Researcher: How can a binder cover a patch made largely of small or nonpolar side chains, with charged residues at its rim? The target is the middle component of a three-component ABC system from Xanthomonadaceae, and the binder is a helical minibinder of 63 residues.

Target: MVYNPSLGAYLLWCADRGYFSEVSEGMPIPLAYLVLPLALHWQSRKIGISTNKPSGLTMFAAKLGEHQEDLLAVHQRALALRELSLASISLACATRLMAIDPGAAKVLPLEANKLPKPSESIQKLGALCEKFGTWFARLPPEQVGSVLRIEF

Starting design: DRLEENYEEFKKMAKKAKDNLRKRILEAKSESQYRFYKNILKLLEELEKDFEKYVEKARKEEQ

Structure prediction before any mutation:
């Protein structure tokens, strides 16, 4: 596990763009803390890549729960990566990748001006995070946590 | 400096967001809604502190 808030900020920006593409609103801040635990865990990433975008978060969680320890561990991973998620959100805000939407305390994805192009592997990881964002947007935010067995 | 401008804008938006959240907390219709909004309020305060660390670090490096 490598501490990398710059990678985290990029991945969160991708998730926020996916969320925005679904509902034309930014992602609620607590949901941003779920992105890195899913994207940076090998098994969650593998299942996320193999789960088609239309299938949704419930199907993803069901596949992850085929090994119930993987689903039950999501909350522990979110706790373990909390500081990385915090630093990634604040760096995204500091670099204007995201901004606070004051109406509902959401993070709004901004246009990336002249971002350095990430490697192809990082771009693929970004696409996965974008998919997670679209899945989160299809549920009421408080229900996203219960599907993934996380307490806020 | 651009970082400090971003920080001031962030604080302005975060203040407005916290005020709006306090209203939503008073109007919450379920325990899960209440806890969700309270959690966001806490997270906004943590983000302000974390953002400030980047600004302070940049200021020290200019000296």
């Amino acid at each position: 596990m490598v501490y990398n808030p710059s990678l985290g900020a990029y991945l969160l920006w991708c998730a926020d763009r996916g969320y925005f593409s679904e509902v034309s609103e930014g992602m609620p801040i607590p949901l941003a803390y779920l992105v890195l635990p899913l994207a940076l865990h090998w098994q969650s990433r593998k299942i996320g890549i193999s789960t088609n975008k239309p299938s949704g978060l419930t199907m993803f969680a069901a596949k992850l729960g085929e090994h119930q320890e993987d689903l039950l561990a999501v909350h522990q991973r979110a706790l373990a990566l909390r500081e990385l998620s915090l630093a990634s959100i604040s760096l995204a805000c500091a670099t204007r990748l995201m901004a606070i939407d004051p109406g509902a305390a959401k993070v709004l994805p901004l246009e990336a001006n002249k971002l350095p192009k990430p490697s192809e592997s990082i771009q693929k990881l970004g696409a996965l995070c974008e998919k997670f964002g679209t899945w989160f947007a299809r549920l009421p935010p408080e229900q996203v946590g219960s599907v993934l067995r996380i307490e806020f | 400096d651009r970082l400090e401008e971003n920080y001031e804008e962030f604080k302005k938006m975060a203040k407005k967001a916290k005020d709006n959240l306090r209203k939503r907390i008073l109007e919450a219709k379920s325990e899960s809604q209440y806890r969700f909004y309270k959690n966001i309020l806490k997270l906004l305060e943590e983000l302000e502190k974390d953002f400030e660390k980047y600004v302070e670090k940049a200021r020290k490096e200019e000296q």

Modeller: The binder's first helix runs past target Ala94, Ile100 and Pro102, while its second stretches from target Pro30 to Leu86 and Ser90. Every structure here is computed, and each effect comes from comparing predicted interfaces rather than from measurement. Each variant is judged against the working design, the best so far.

Researcher: Take S32I with N39F, in the second helix. Binder Ser32 has no steady contact, and Asn39 grazes target Pro30 and Phe152. What is the net effect?

Modeller: A predicted loss in binding. Ile32 reaches target Glu142 and Phe39 rests on Pro30 and Phe152, so the added contacts don't explain it.

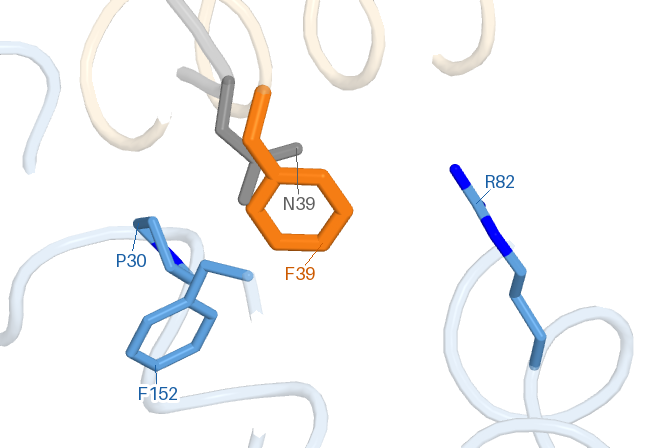
N39F near target Pro30, Arg82 and Phe152, with the old side chain gray, the new one orange and target residues blue. Throughout, dashed lines are the polar contacts of just the one model drawn; the text follows the consensus of the predictions, so the two can differ.

Researcher: In the first helix, binder Ala17 sits against target Pro102 and Ala105. Does A17V make a weaker binder?

Modeller: Yes, weaker in the prediction. Val17 adds target Ala104, but binder Lys16 and Leu21 lose their packing, and Asn20 loses its hydrogen bond to the target's Pro102 backbone. The branched side chain probably props the helix away from this loop.

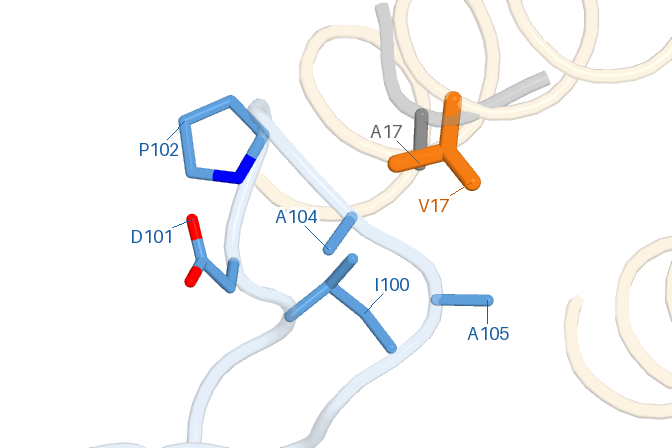
A17V beside target Pro102, Ala104 and Ala105.

Researcher: Binder Ala14 only brushes target Ile100, and Lys16 lies on Pro102. Does binding rise with A14L and K16R?

Modeller: No, it is predicted to fall. Leu14 meets target Ile100 and Arg16 keeps Pro102, but binder Leu43 and Leu44 leave target Ile29. Extra bulk may shift the helices, though neither swap can be singled out.

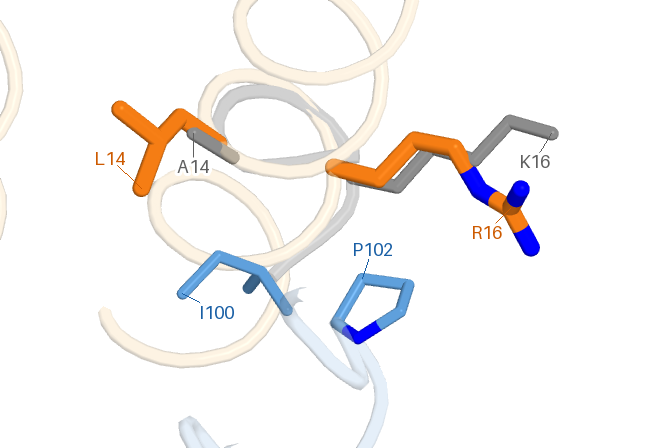
K16R and A14L with target Ile100 and Pro102.

Researcher: Binder Phe10, also in the first helix, covers target Cys93 and Ile100. After F10M, is binding up, down or flat?

Modeller: Far down, by prediction, and the binder has no reliable placement. Methionine is nonpolar too, but its flexible chain probably cannot replace a broad, rigid ring.

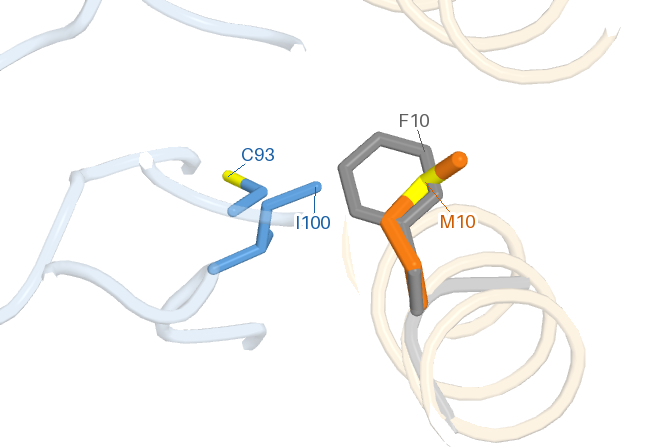
F10M with target Cys93 and Ile100.

Researcher: Binder Lys16 touches target Pro102, while Asp50, in the second helix, touches Leu86 and hydrogen-bonds to Ser90. How does binding shift with K16Y and D50Y?

Modeller: It shifts downward in the model. Tyr16 stays on target Pro102. Tyr50 trades the Ser90 bond for one to target Tyr3 and spreads over Glu83, Leu86, Ala87 and Ser90. Its wider reach leaves the loss unexplained.

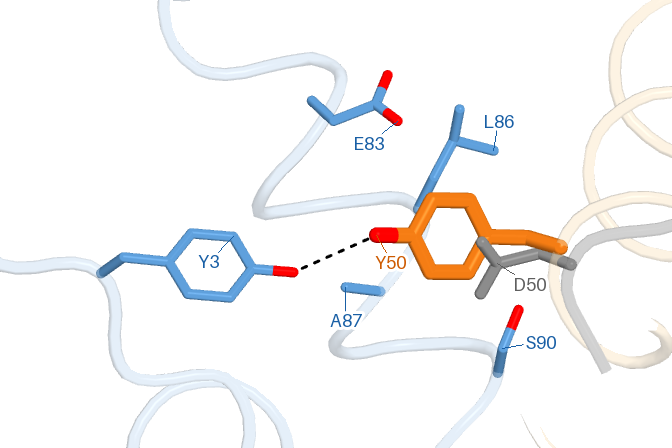
D50Y among target Tyr3, Glu83, Leu86, Ala87 and Ser90.

Researcher: Binder Glu46, in the second helix, forms a salt bridge with target Arg82. Is E46R favourable?

Modeller: No, it is predicted to be unfavourable, and the pose becomes uncertain. Reversing the charge likely turns attraction to target Arg82 into repulsion.

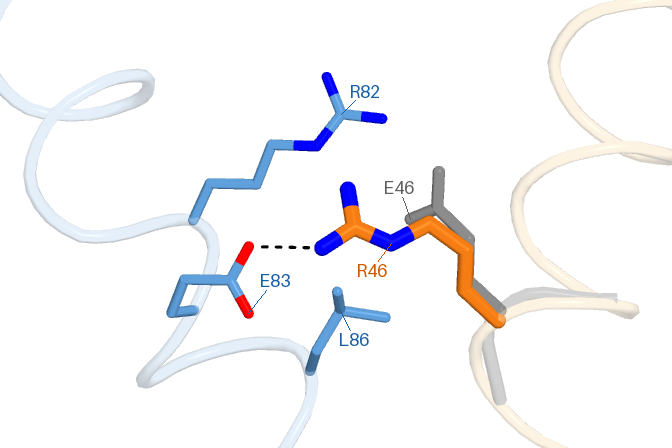
E46R near target Arg82, Glu83 and Leu86.

Researcher: Binder Asp50 contacts target Leu86 and Ser90, and Phe51 covers Cys93 and Ala94. What do D50T and F51T do overall?

Modeller: They bring a net loss in predicted binding. Thr50 keeps the packing, and the hydrogen bond to target Ser90 passes to Thr51. However, Thr51 no longer covers target Cys93 and Ala94, and binder Leu43 and Leu47 slip off target Ile29. Lost nonpolar cover is a plausible cause.

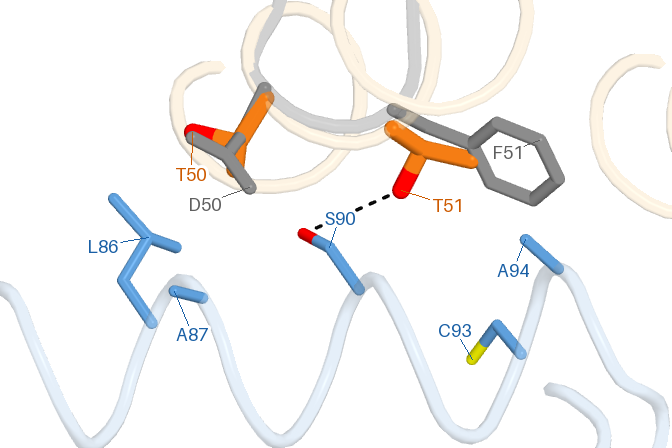
D50T and F51T with target Leu86, Ser90, Cys93 and Ala94.

Researcher: Binder Ile40, in the second helix, rests on target Pro30. Does I40A weaken binding?

Modeller: No, predicted binding is much stronger, and this becomes the working design. Ala40 still touches target Pro30. Binder Ala17 gains a backbone hydrogen bond with target Pro102, Asn20 meets Gly103, and Phe36 reaches Leu31, although some packing on target Ile29 and Ala105 goes. Trimming the side chain probably lets both helices settle more comfortably.

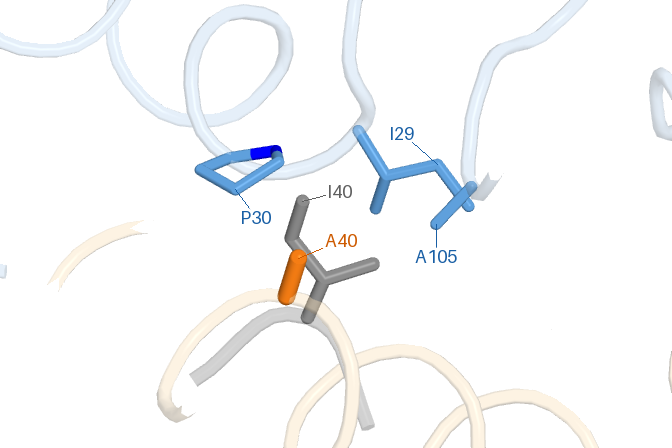
I40A with target Ile29, Pro30 and Ala105.

Researcher: Binder Lys16 lies on target Pro102, and Tyr54, late in the second helix, now just skims Leu91 and Ala94. Does binding rise with K16I and Y54I?

Modeller: Yes, it is predicted to rise, and both swaps are kept. Ile16 stays on target Pro102, Ile54 settles against Ser90, and binder Arg2 no longer sits near the like charge of target Lys114. Compact nonpolar side chains may suit these spots, but their contributions can't be separated.

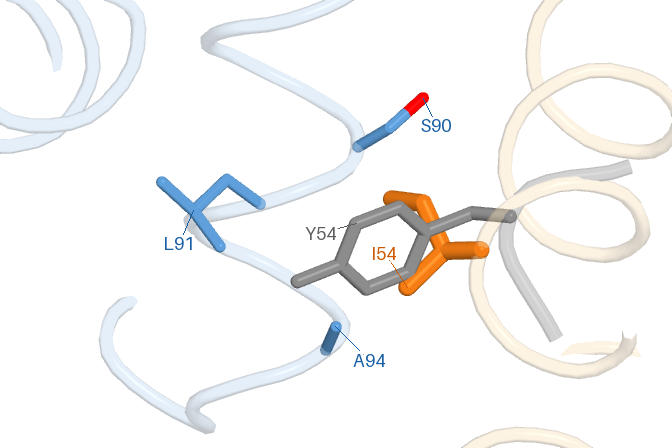
Y54I beside target Ser90, Leu91 and Ala94.

Researcher: Binder Ala17 touches target Pro102 and shares that backbone bond. Phe36, in the second helix, spans target Pro28, Pro30, Leu31, Pro141, Glu142 and Phe152. Which way do A17G and F36M take binding?

Modeller: Down, the model predicts. Gly17 hardly reaches target Pro102, and Met36 retains only Pro30, Pro141 and Phe152. Both swaps give up surface, and glycine can also loosen a helix, so either could be responsible.

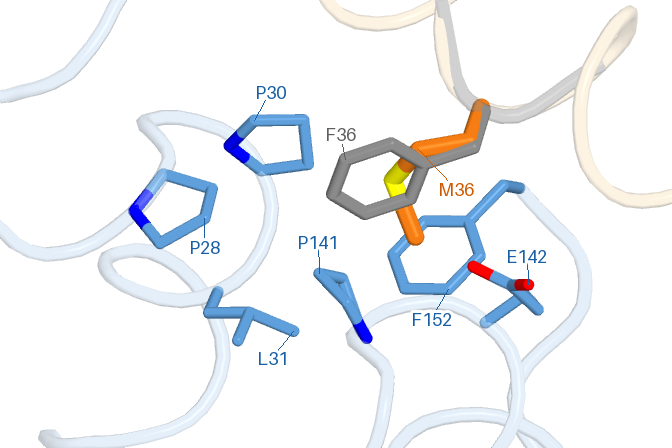
F36M among target Pro28, Pro30, Leu31, Pro141, Glu142 and Phe152.

Researcher: Binder Asn39 now rests on target Phe152. Does binding shift with N39F alone?

Modeller: Predicted binding hardly shifts, so the swap isn't kept. Phe39 adds target Pro30 and Tyr33, but binder Leu43 loses that tyrosine and Ala17 loses its backbone bond. The gains and losses may cancel.

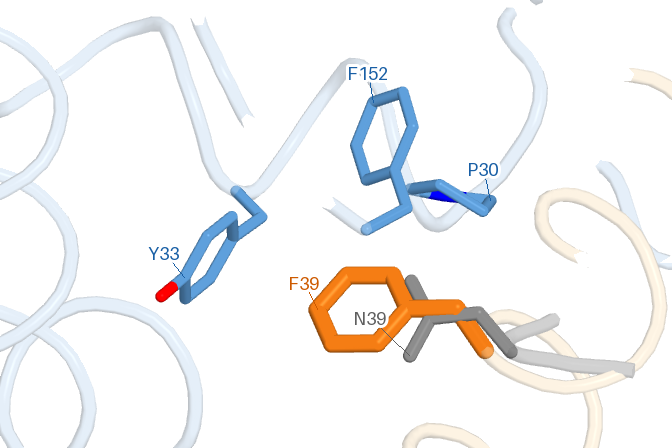
N39F with target Pro30, Tyr33 and Phe152.

Researcher: Binder Asn6, early in the first helix, touches target Arg96 and hydrogen-bonds to the Ala94 backbone. Asn39 still meets target Phe152. Is N6R with N39F favourable?

Modeller: Yes, favourable in the prediction, and both join the working design. Phe39 again covers target Pro30, Tyr33 and Phe152. Arg6 gives up the hydrogen bond and lies against target Arg96 despite their like charges, while binder Asp1 gains a salt bridge to Arg96 that may offset the repulsion. Since N39F alone is neutral, N6R seems to make the difference, though it may need Phe39.

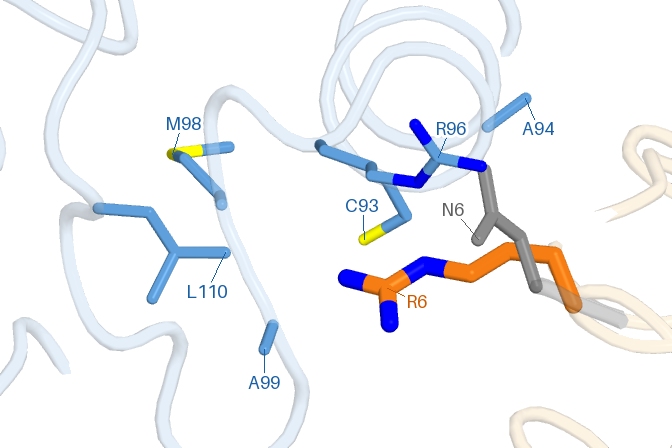
N6R near target Cys93, Ala94 and Arg96.

Researcher: In the second helix, binder Leu43 contacts target Ile29 and Pro30, and Phe51 covers Cys93 and Ala94. What is the net effect of L43P with F51Y?

Modeller: A large predicted loss, with no dependable pose. Proline lacks the backbone hydrogen that a helix needs, so it is the likelier culprit. Tyrosine's hydroxyl could also be unwelcome on a nonpolar patch.

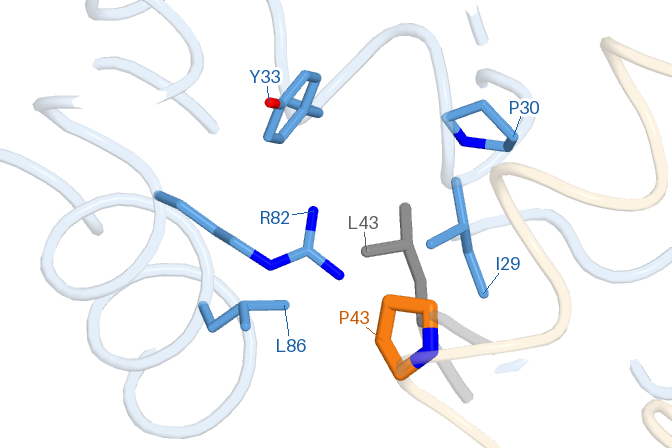
L43P, laid onto the earlier design's pose, with target Ile29, Pro30 and Tyr33.

Researcher: Binder Arg6 lies against target Arg96, and Ala40 against Pro30. Do R6N and A40Q make a weaker binder?

Modeller: Yes, it is expected to be weaker. Asn6 regains its bond to target Ala94, and Gln40 hydrogen-bonds to the backbone of target Ala104 and Ala105, but binder Asp1 loses its salt bridge. Each swap undoes part of an earlier gain, which fits a preference for arginine at 6, a small residue at 40, or both.

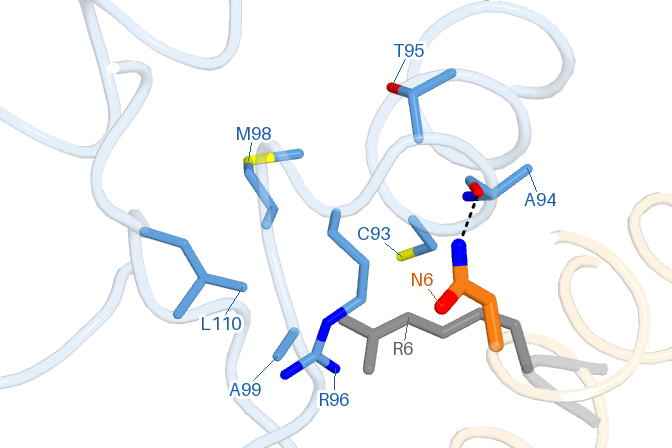
R6N near target Cys93, Ala94 and Arg96.

Researcher: Early in the second helix, binder Ser32 now touches target Glu142, which Gln33 only brushes. Does binding rise with S32I and Q33K?

Modeller: No, it stays about flat in the model, and neither is kept. Both new side chains touch target Glu142, but Lys33 forms no salt bridge. This edge may be too exposed for extra contact to matter much.

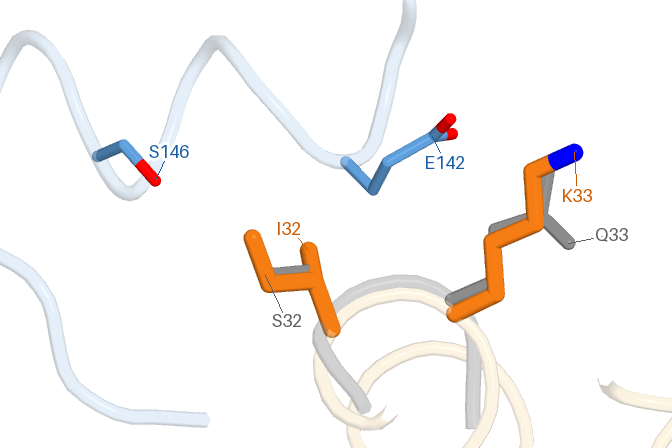
S32I and Q33K near target Glu142 and Ser146.

Researcher: Binder Arg35, in the second helix, grazes target Phe152, while Ile54 covers Ser90, Leu91 and Ala94. Up, down or flat with R35I and I54N?

Modeller: Sharply down, in the prediction. Ile35 rests on target Phe152, but Asn54 makes no lasting contact, and binder Leu3 leaves target Ala94. Losing nonpolar cover there is the likelier cause, although R35I may contribute.

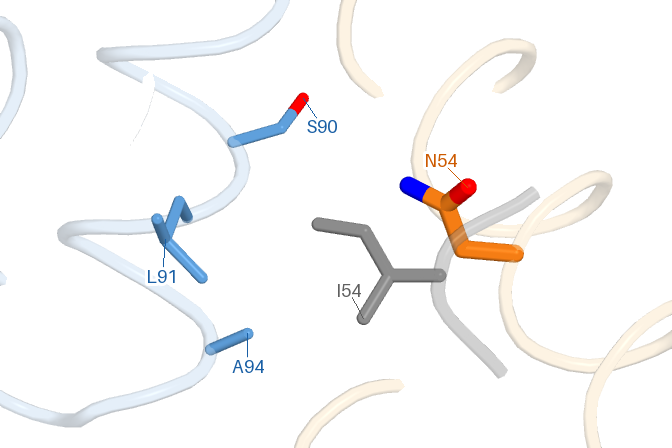
I54N beside target Ser90, Leu91 and Ala94.

Researcher: Which design is best overall?

Modeller: The one carrying N6R, K16I, N39F, I40A and Y54I. It is predicted to bind far better than the starting design, with a confidently modelled interface.

Final design: DRLEERYEEFKKMAKIAKDNLRKRILEAKSESQYRFYKFALKLLEELEKDFEKIVEKARKEEQ

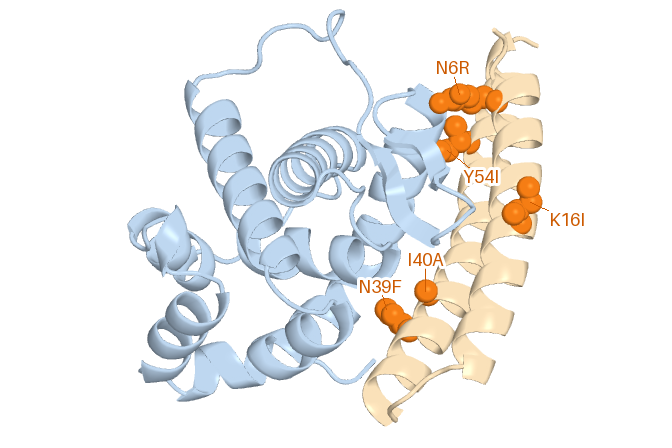
The whole final complex, with the target pale blue, the binder pale orange and side chains that differ from the start as orange spheres.

Researcher: So what does this target want from a binder?

Modeller: The predictions favour broad nonpolar side chains alongside small ones where space seems tight. Binder Phe10 belongs over target Cys93 and Ile100, with alanine at 17 facing Pro102 and at 40 facing Pro30. Glu46 suits target Arg82, and binder Asn20 and Arg24 hydrogen-bond to the backbone of the target's Pro102 loop.

Evidence from paired swaps is less certain. It favours binder Phe36 near target Pro30 and Phe152, Phe51 over Cys93 and Ala94, isoleucine at 16 and 54, and Arg6 together with Phe39. Binder Leu43, Leu44 and Leu47 complete the cover over target Ile29.

The predictions argue against extra bulk at binder positions 17 and 40, positive charge at 46, and methionine in place of Phe10. More tentatively, they discourage proline within the second helix and small polar residues at 51 or 54.